# Reading the interface between a minibinder and a PAAR protein

The target is a PAAR domain-containing protein from Pseudomonas, and the sequence used here may cover just one domain.

Target sequence: MQQNYLLTISDLFLTRKGVRCGACSEVAILDDGVEVDRVVFSGKTTHFRRCYKGKPGLSAVITSGPGSIEMKPGLLGMTTDKVVGAYPV

The site spans several strands and their neighbouring loops. The target's strands present aromatic Phe41 and Phe48 alongside positively charged Arg49 and Arg50, while its loops contribute polar Thr45 and hydrophobic Leu75 and Leu76. The binder is a helical protein of 92 residues.

Starting binder sequence: NISEDYLFERAMQAAENKDKKAFKKILKEFAKMSDSPSELAHIYLDALVGFDPKRGKRLKKKYLKDDAIYKIVDGMSMEQAHAFLMNMFFNQ

The predicted pose of the binder on its target:
Amino acid sequence: MQQNYLLTISDLFLTRKGVRCGACSEVAILDDGVEVDRVVFSGKTTHFRRCYKGKPGLSAVITSGPGSIEMKPGLLGMTTDKVVGAYPV
Amino acid sequence: NISEDYLFERAMQAAENKDKKAFKKILKEFAKMSDSPSELAHIYLDALVGFDPKRGKRLKKKYLKDDAIYKIVDGMSMEQAHAFLMNMFFNQ
């Protein structure tokens, strides 16, 4: 069973001497606490969205870099196993 | 913003379905609402993986290394970034 997720990192930047700079954050995808995948966000932005497809019940945590991460079911609803999501996640 | 999230998801669905016309249309509307050229650049690279997985994976590796694509689009307006990325990756 595949589920579409909206994976959003907020505040993807570093501040140096009052200037926002680009940053790189690594995000682990967890299945019941166990890392099953890893996604990288890079850029300079207050919001950065990525699609992710996987089994139900996944969560995400930042393992390296700035920002906060949210992983929630996509707005277009849950898909069946025959509907494949976007890459690279 | 829920409207931006919805447009984003529709654009990625269009790329998955290899519907270039829909993708272009939706991303143009997204670019009017979003203020992140970096995100827009990454959306284009992710969409390329949907349209052509081998080419998209290669281009993601090239243009995400050392924030290359982010540095290129930094300072552009969203309209400028959209036009530039469309031309660079979709040859249109």
């Amino acid at each position: 069973m595949q589920q579409n997720y909206l994976l959003t990192i907020s505040d993807l930047f570093l501040t140096r001497k009052g200037v926002r700079c680009g940053a790189c954050s690594e995000v682990a995808i967890l299945d019941d606490g166990v890392e099953v995948d890893r996604v990288v966000f890079s850029g300079k932005t207050t919001h950065f969205r990525r699609c992710y497809k996987g089994k139900p019940g996944l969560s995400a945590v930042i393992t390296s870099g700035p920002g906060s991460i949210e992983m929630k079911p996509g707005l277009l609803g849950m898909t069946t196993d025959k509907v494949v999501g976007a890459y690279p996640v | 913003n829920i409207s931006e999230d919805y447009l984003f998801e529709r654009a990625m669905q269009a790329a998955e379905n290899k519907d270039k016309k829909a993708f272009k249309k939706i991303l143009k509307e997204f670019a009017k609402m979003s203020d992140s050229p970096s995100e827009l650049a990454h959306i284009y690279l992710d969409a390329l993986v949907g349209f052509d997985p081998k080419r998209g994976k290669r281009l993601k590796k090239k243009y995400l290394k050392d924030d290359a694509i982010y540095k290129i689009v930094d300072g552009m307006s969203m309209e400028q970034a959209h036009a530039f990325l469309m031309n660079m990756f979709f040859n249109q």

All structures and effects on binding described here are computed predictions, not laboratory measurements. Each candidate carries one or more swaps and is compared with the reference, the best design so far.

## p.His42Tyr

Predicted binding under p.His42Tyr is greatly improved. In the binder's third helix, histidine rests against target Phe48. Tyrosine keeps that contact, reaches target Phe41 and Arg50, and hydrogen-bonds to the backbone of target Ser42.

A longer aromatic side chain with a hydroxyl tip plausibly suits this mixture of rings and exposed backbone, although the binder also shifts and trades contacts elsewhere. This candidate becomes the reference.

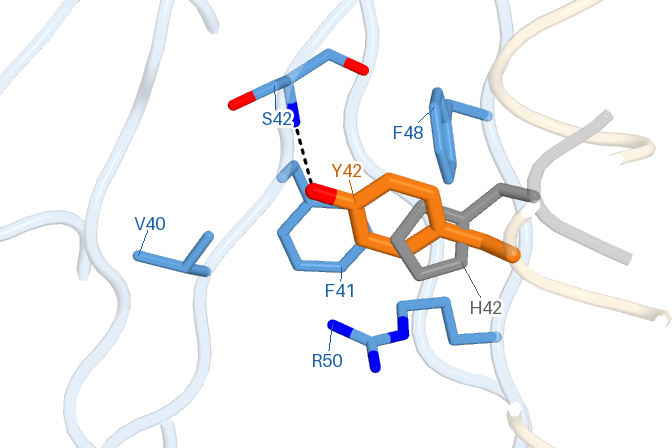
The p.His42Tyr swap, with the old side chain gray, the new one orange, and target Val40, Phe41, Ser42, Phe48 and Arg50 blue. These views use one predicted model apiece and draw its polar contacts as dashes; the discussion ignores those that don't recur across predictions.

## p.Gln13Asn and p.Glu39Lys

The modelled interface after p.Gln13Asn and p.Glu39Lys is plausibly far less stable. In the reference, binder Gln13 in the first helix touches target Leu76, while binder Glu39 in the third forms a salt bridge and a backbone hydrogen bond with target Arg49.

The candidate cannot be placed reliably, so its contacts are unknown. Charge reversal beside arginine is a reasonable suspect, but this pair cannot separate the two swaps. Neither is kept.

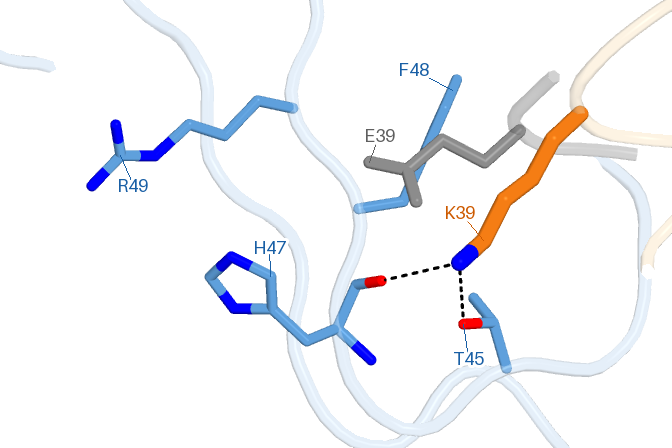
The p.Glu39Lys swap with target Thr45, His47, Phe48 and Arg49.

## p.Phe8Asn and p.Asp35Ser

With p.Phe8Asn and p.Asp35Ser, computed binding comes out much weaker than for the reference. Binder Phe8, in the first helix, lies against target Leu6, Arg49, Arg50 and Cys51, and binder loop residue Asp35 hydrogen-bonds to target Thr45.

Again, no trustworthy arrangement emerges. Replacing a ring with a polar amide may be costly, but the loop swap could contribute too. The reference stands.

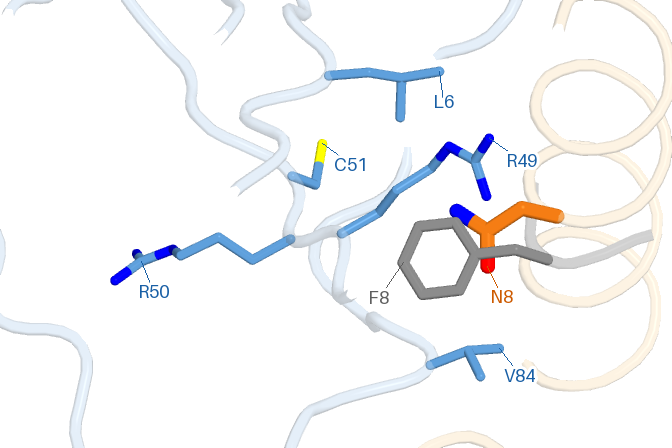
The p.Phe8Asn swap with target Leu6, Arg49, Arg50 and Cys51.

## p.Asp5Tyr and p.Glu39Lys

Together, p.Asp5Tyr and p.Glu39Lys appear to impair predicted binding severely. Binder Asp5, in the first helix, touches target Leu6 and, like binder Glu39, pairs with target Arg49. Removing both acids may leave that arginine poorly compensated, though the placement is too uncertain to show new contacts. Both swaps are dropped.

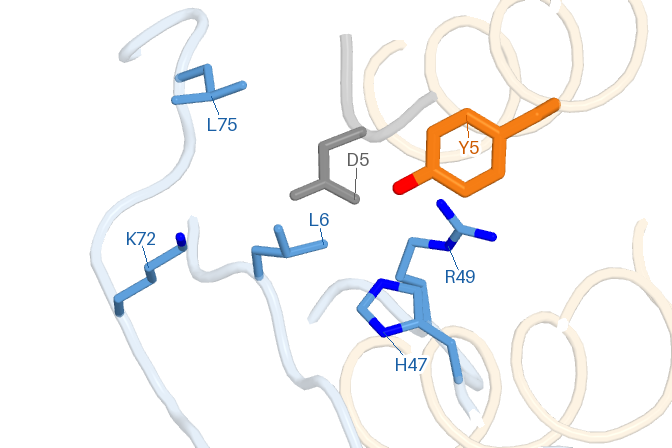
The p.Asp5Tyr variant laid onto the earlier design's pose, with target Leu6, Arg49 and Lys72.

## p.Asp46Glu

Predicted binding under p.Asp46Glu is impaired. Asp46, in the binder's third helix, forms a salt bridge with target Arg50, whereas glutamate finds no lasting partner and the binder shifts. Because the charge is unchanged, the extra methylene probably misplaces the carboxylate. Aspartate stays.

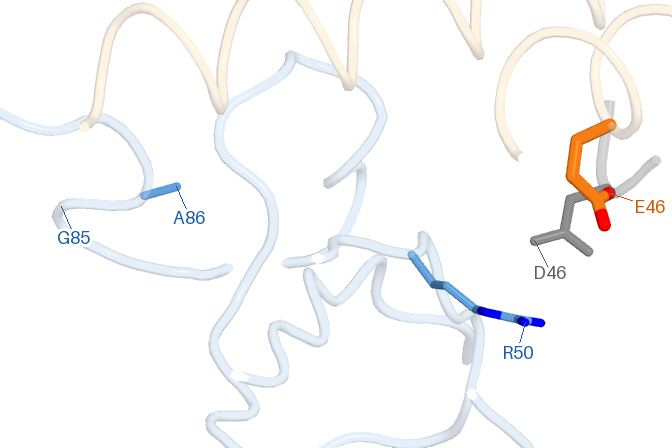
The p.Asp46Glu swap with target Arg50, Gly85 and Ala86.

## p.Asp67Gly

The modelled interface after p.Asp67Gly is plausibly much less stable. Binder loop residue Asp67 sits against target Ser42 and hydrogen-bonds to it, while glycine only grazes it. Losing that bond is a likely cause, and glycine may also loosen the loop. The swap is discarded.

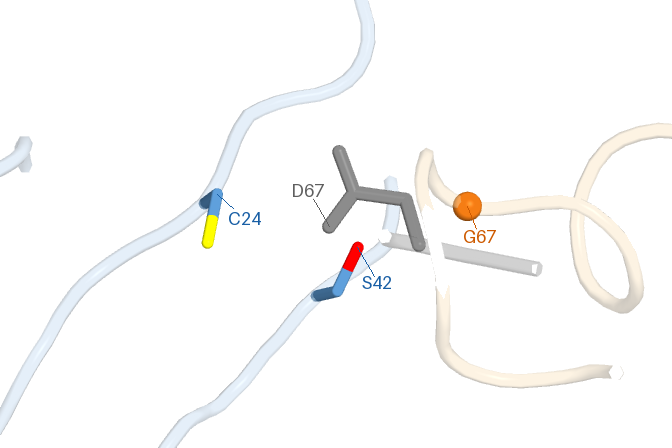
The p.Asp67Gly swap with target Cys24 and Ser42.

## p.Glu9Arg and p.Tyr42Trp

With p.Glu9Arg and p.Tyr42Trp, predicted binding comes out far weaker than for the reference. Glu9, in the binder's first helix, hydrogen-bonds to the backbone of target Leu75 and Leu76. Arginine cannot accept hydrogen bonds as a carboxylate does, and it scarcely reaches target Leu75.

Binder Trp42 still meets target Phe48 and Arg50 but loses target Phe41 and the bond to Ser42. Either swap could explain the decline, and neither is kept.

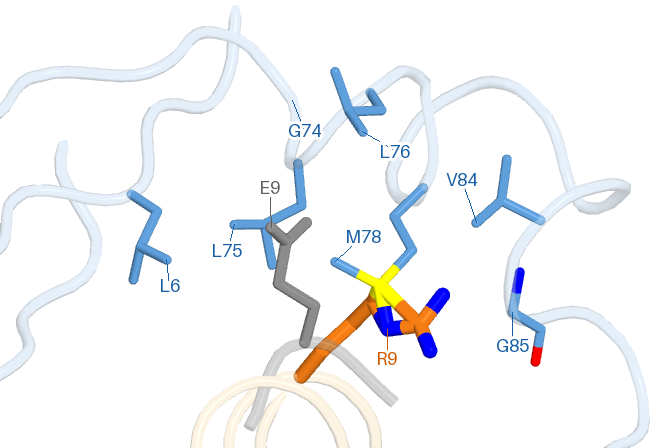
The p.Glu9Arg swap with target Gly74, Leu75 and Leu76.

## p.Asp35Glu

The p.Asp35Glu swap appears to have little effect on predicted binding. The longer side chain gives up the binder loop's hydrogen bond to target Thr45, while contacts appear elsewhere, including one between binder Glu16 and target Thr79. The lost bond may be minor, or the gains may offset it. The reference is unchanged.

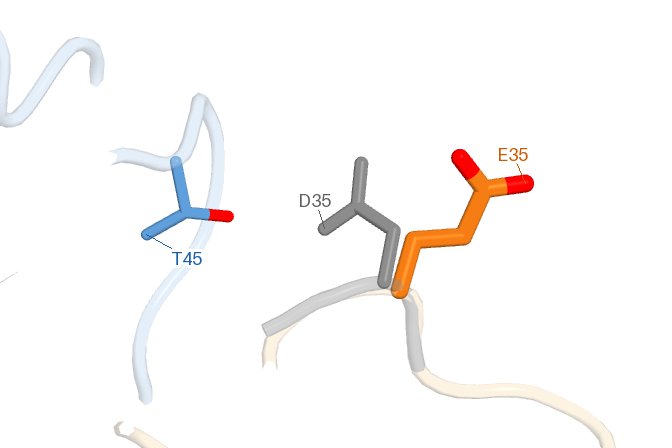
The p.Asp35Glu swap with target Thr45.

## p.Asp5Glu

Predicted binding under p.Asp5Glu is preserved. Glutamate still touches target Leu6, but its salt bridge goes to target Lys72 instead of Arg49. Having two positive partners within reach may make this position tolerant of extra length. With no clear gain, aspartate stays.

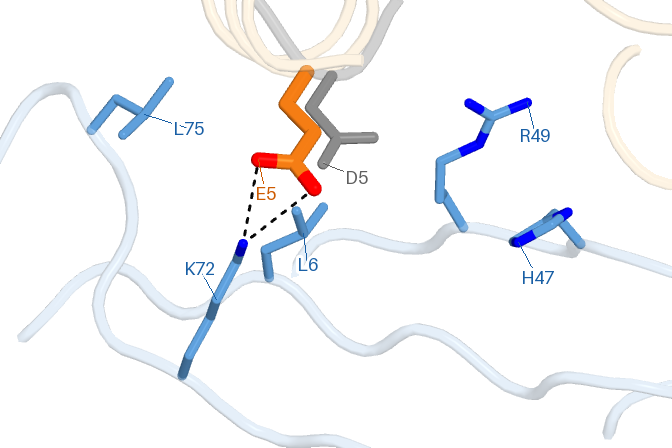
The p.Asp5Glu swap with target Leu6, Arg49 and Lys72.

## p.Phe8Arg

The computed interface after p.Phe8Arg is plausibly far less stable. The new arginine loses target Leu6 while remaining against target Arg49, Arg50 and Cys51. Binder Glu4 and Phe30 also lose their hold on target Arg49. Repulsion from placing a positive charge beside two arginines is a likely explanation. The swap is dropped.

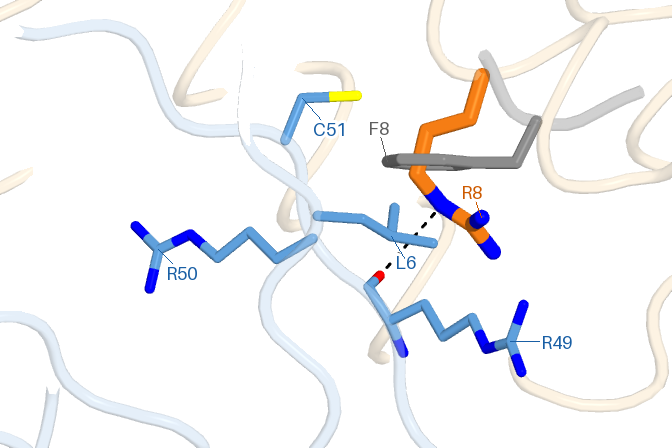
The p.Phe8Arg swap with target Leu6, Arg49, Arg50 and Cys51.

## p.Phe8Trp and p.Glu16Leu

With p.Phe8Trp and p.Glu16Leu, modelled binding comes out much weaker than for the reference. Tryptophan touches the same target residues as phenylalanine, but the binder shifts and its Met12 leaves target Cys51. Further along the first helix, leucine trades binder Glu16's salt bridge with target Lys53 for contact with target Gly85.

Crowding, the lost charge pair, or both could be responsible. Neither swap goes forward.

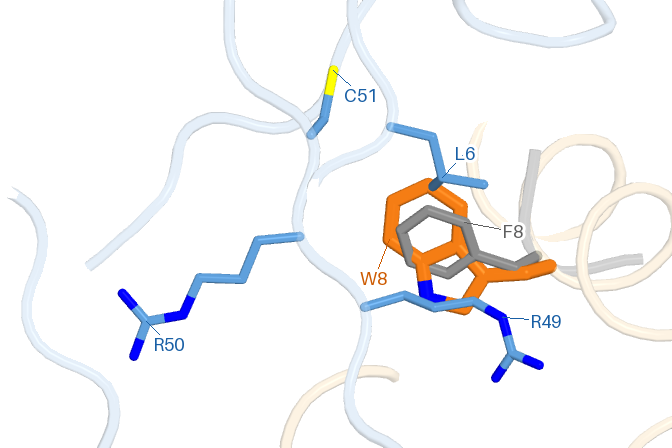
The p.Phe8Trp swap with target Leu6, Arg49, Arg50 and Cys51.

## p.Glu39Lys

On its own, p.Glu39Lys appears to impair predicted binding severely. Lysine finds hydrogen bonds to target Thr45 and the His47 backbone, but both the salt bridge and the backbone bond to target Arg49 disappear. The binder moves, and its Glu4 and Phe30 also lose that arginine.

This swap is therefore damaging without either earlier companion, probably because the target's positive patch needs an acid here. Glutamate stays.

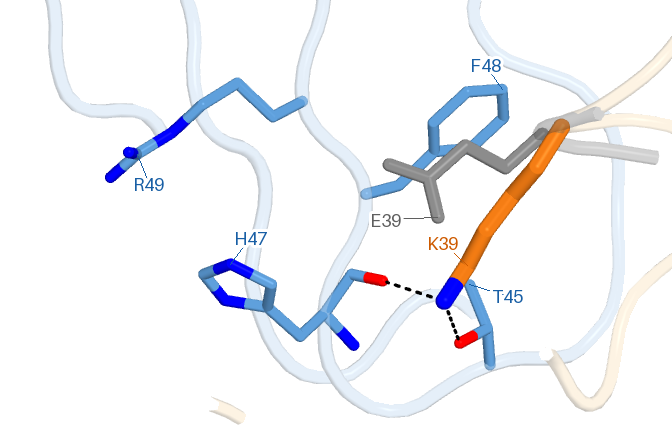
The p.Glu39Lys swap with target Thr45, His47, Phe48 and Arg49.

## p.Glu4Ile and p.Asp46Glu

Predicted binding under p.Glu4Ile and p.Asp46Glu is greatly impaired. Early in the binder's first helix, isoleucine replaces a salt bridge to target Arg49 with simple packing. Binder Glu46 again fails to hold target Arg50, and the pose shifts.

The decline exceeds that for p.Asp46Glu alone, suggesting that isoleucine adds a cost in this setting. Both are discarded.

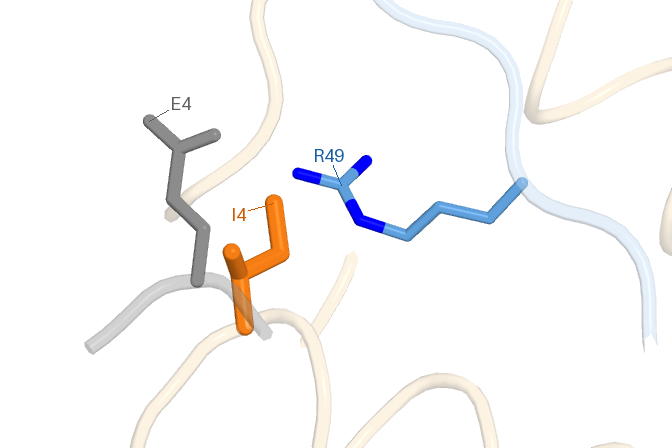
The p.Glu4Ile swap with target Arg49.

## p.Asp52Glu and p.Lys60Arg

The modelled interface after p.Asp52Glu and p.Lys60Arg is plausibly more stable. Binder loop position 52 has no persistent target contact with either acid. Position 60, in the binder's fourth helix, remains a positive charge near target Arg50.

Binder Leu64 gains contact with target Val40, but the swapped residues' own contacts do not explain the improvement. Both swaps enter the new reference.

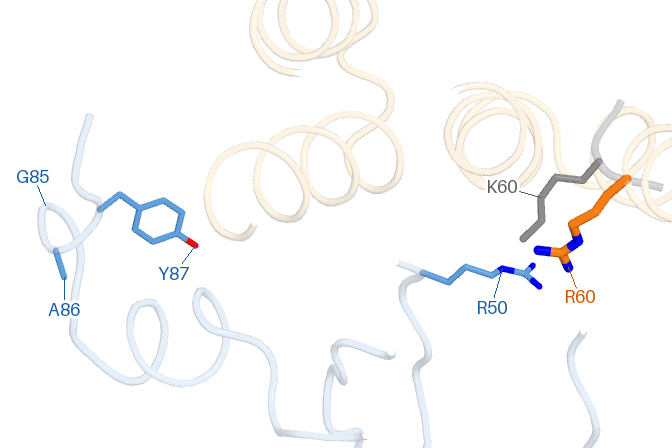
The p.Lys60Arg swap with target Arg50, Gly85, Ala86 and Tyr87.

## p.Asp67Gly and p.Tyr70Phe

With p.Asp67Gly and p.Tyr70Phe, computed binding comes out far weaker than for the reference. Glycine again forfeits the bond to target Ser42. In the binder's fifth helix, Tyr70 lies against target Gly22, Ser42 and Gly43, whereas phenylalanine merely brushes target Lys44.

Since p.Asp67Gly is already very costly alone, the value of the tyrosine hydroxyl remains uncertain. The reference stands.

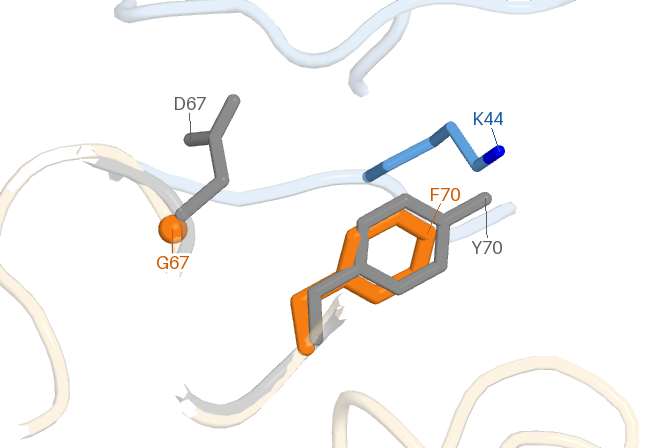
The p.Tyr70Phe and p.Asp67Gly swaps, with the old binder laid onto the new pose and target Lys44 drawn.

## p.Glu4Ala and p.Phe8Ala

Together, p.Glu4Ala and p.Phe8Ala appear to improve predicted binding. Binder Ala4 gives up the salt bridge to target Arg49, and binder Ala8 only skims target Arg49 and Cys51. Elsewhere, binder Glu16 gains contact with target Val84, and binder Arg60 with target Tyr87.

The local losses do not explain the gain. Alanine favors helices, and smaller side chains may let the surfaces settle together, but neither swap can be credited separately. Both are kept.

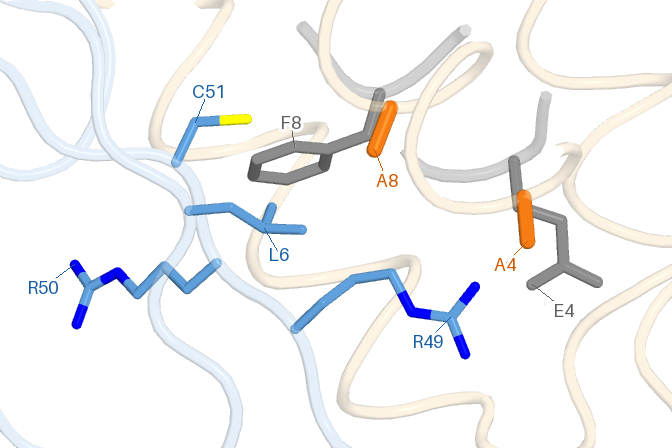
The p.Phe8Ala and p.Glu4Ala swaps with target Leu6, Arg49, Arg50 and Cys51.

## The resulting design

The best design overall carries p.Glu4Ala, p.Phe8Ala, p.His42Tyr, p.Asp52Glu and p.Lys60Arg. Its interface is confidently modelled, and its predicted binding is far better than at the start.

Final binder sequence: NISADYLAERAMQAAENKDKKAFKKILKEFAKMSDSPSELAYIYLDALVGFEPKRGKRLRKKYLKDDAIYKIVDGMSMEQAHAFLMNMFFNQ

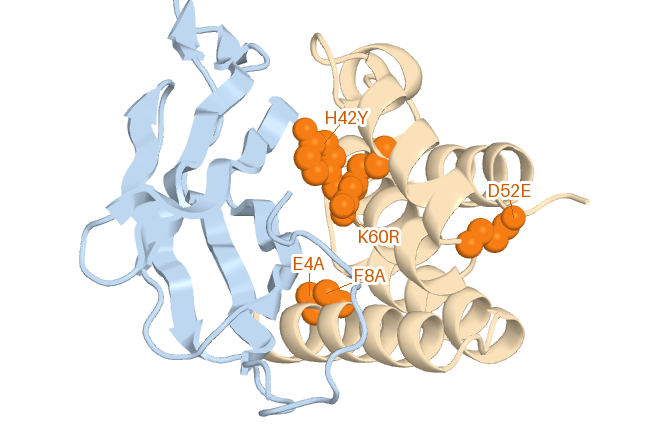
The whole final complex, with the target pale blue, the binder pale orange, and side chains that differ from the start as orange spheres.

## What this target wants from a binder

The predictions favor tyrosine at binder position 42, against target Phe41 and Phe48 and bonded to the Ser42 backbone. Around it they favor acids: binder Glu39 facing target Arg49, the short binder Asp46 facing target Arg50, and binder Asp67 bonded to target Ser42. Binder Glu9, Glu16 and Tyr70 extend the interface, although their individual importance is untested.

Either acid serves at binder positions 5 and 35. Binder Ala4 and Ala8 are favored as a pair, as are Glu52 and Arg60. The predictions argue against positive charge at binder positions 8 and 39, a longer acid at 46, and glycine at 67.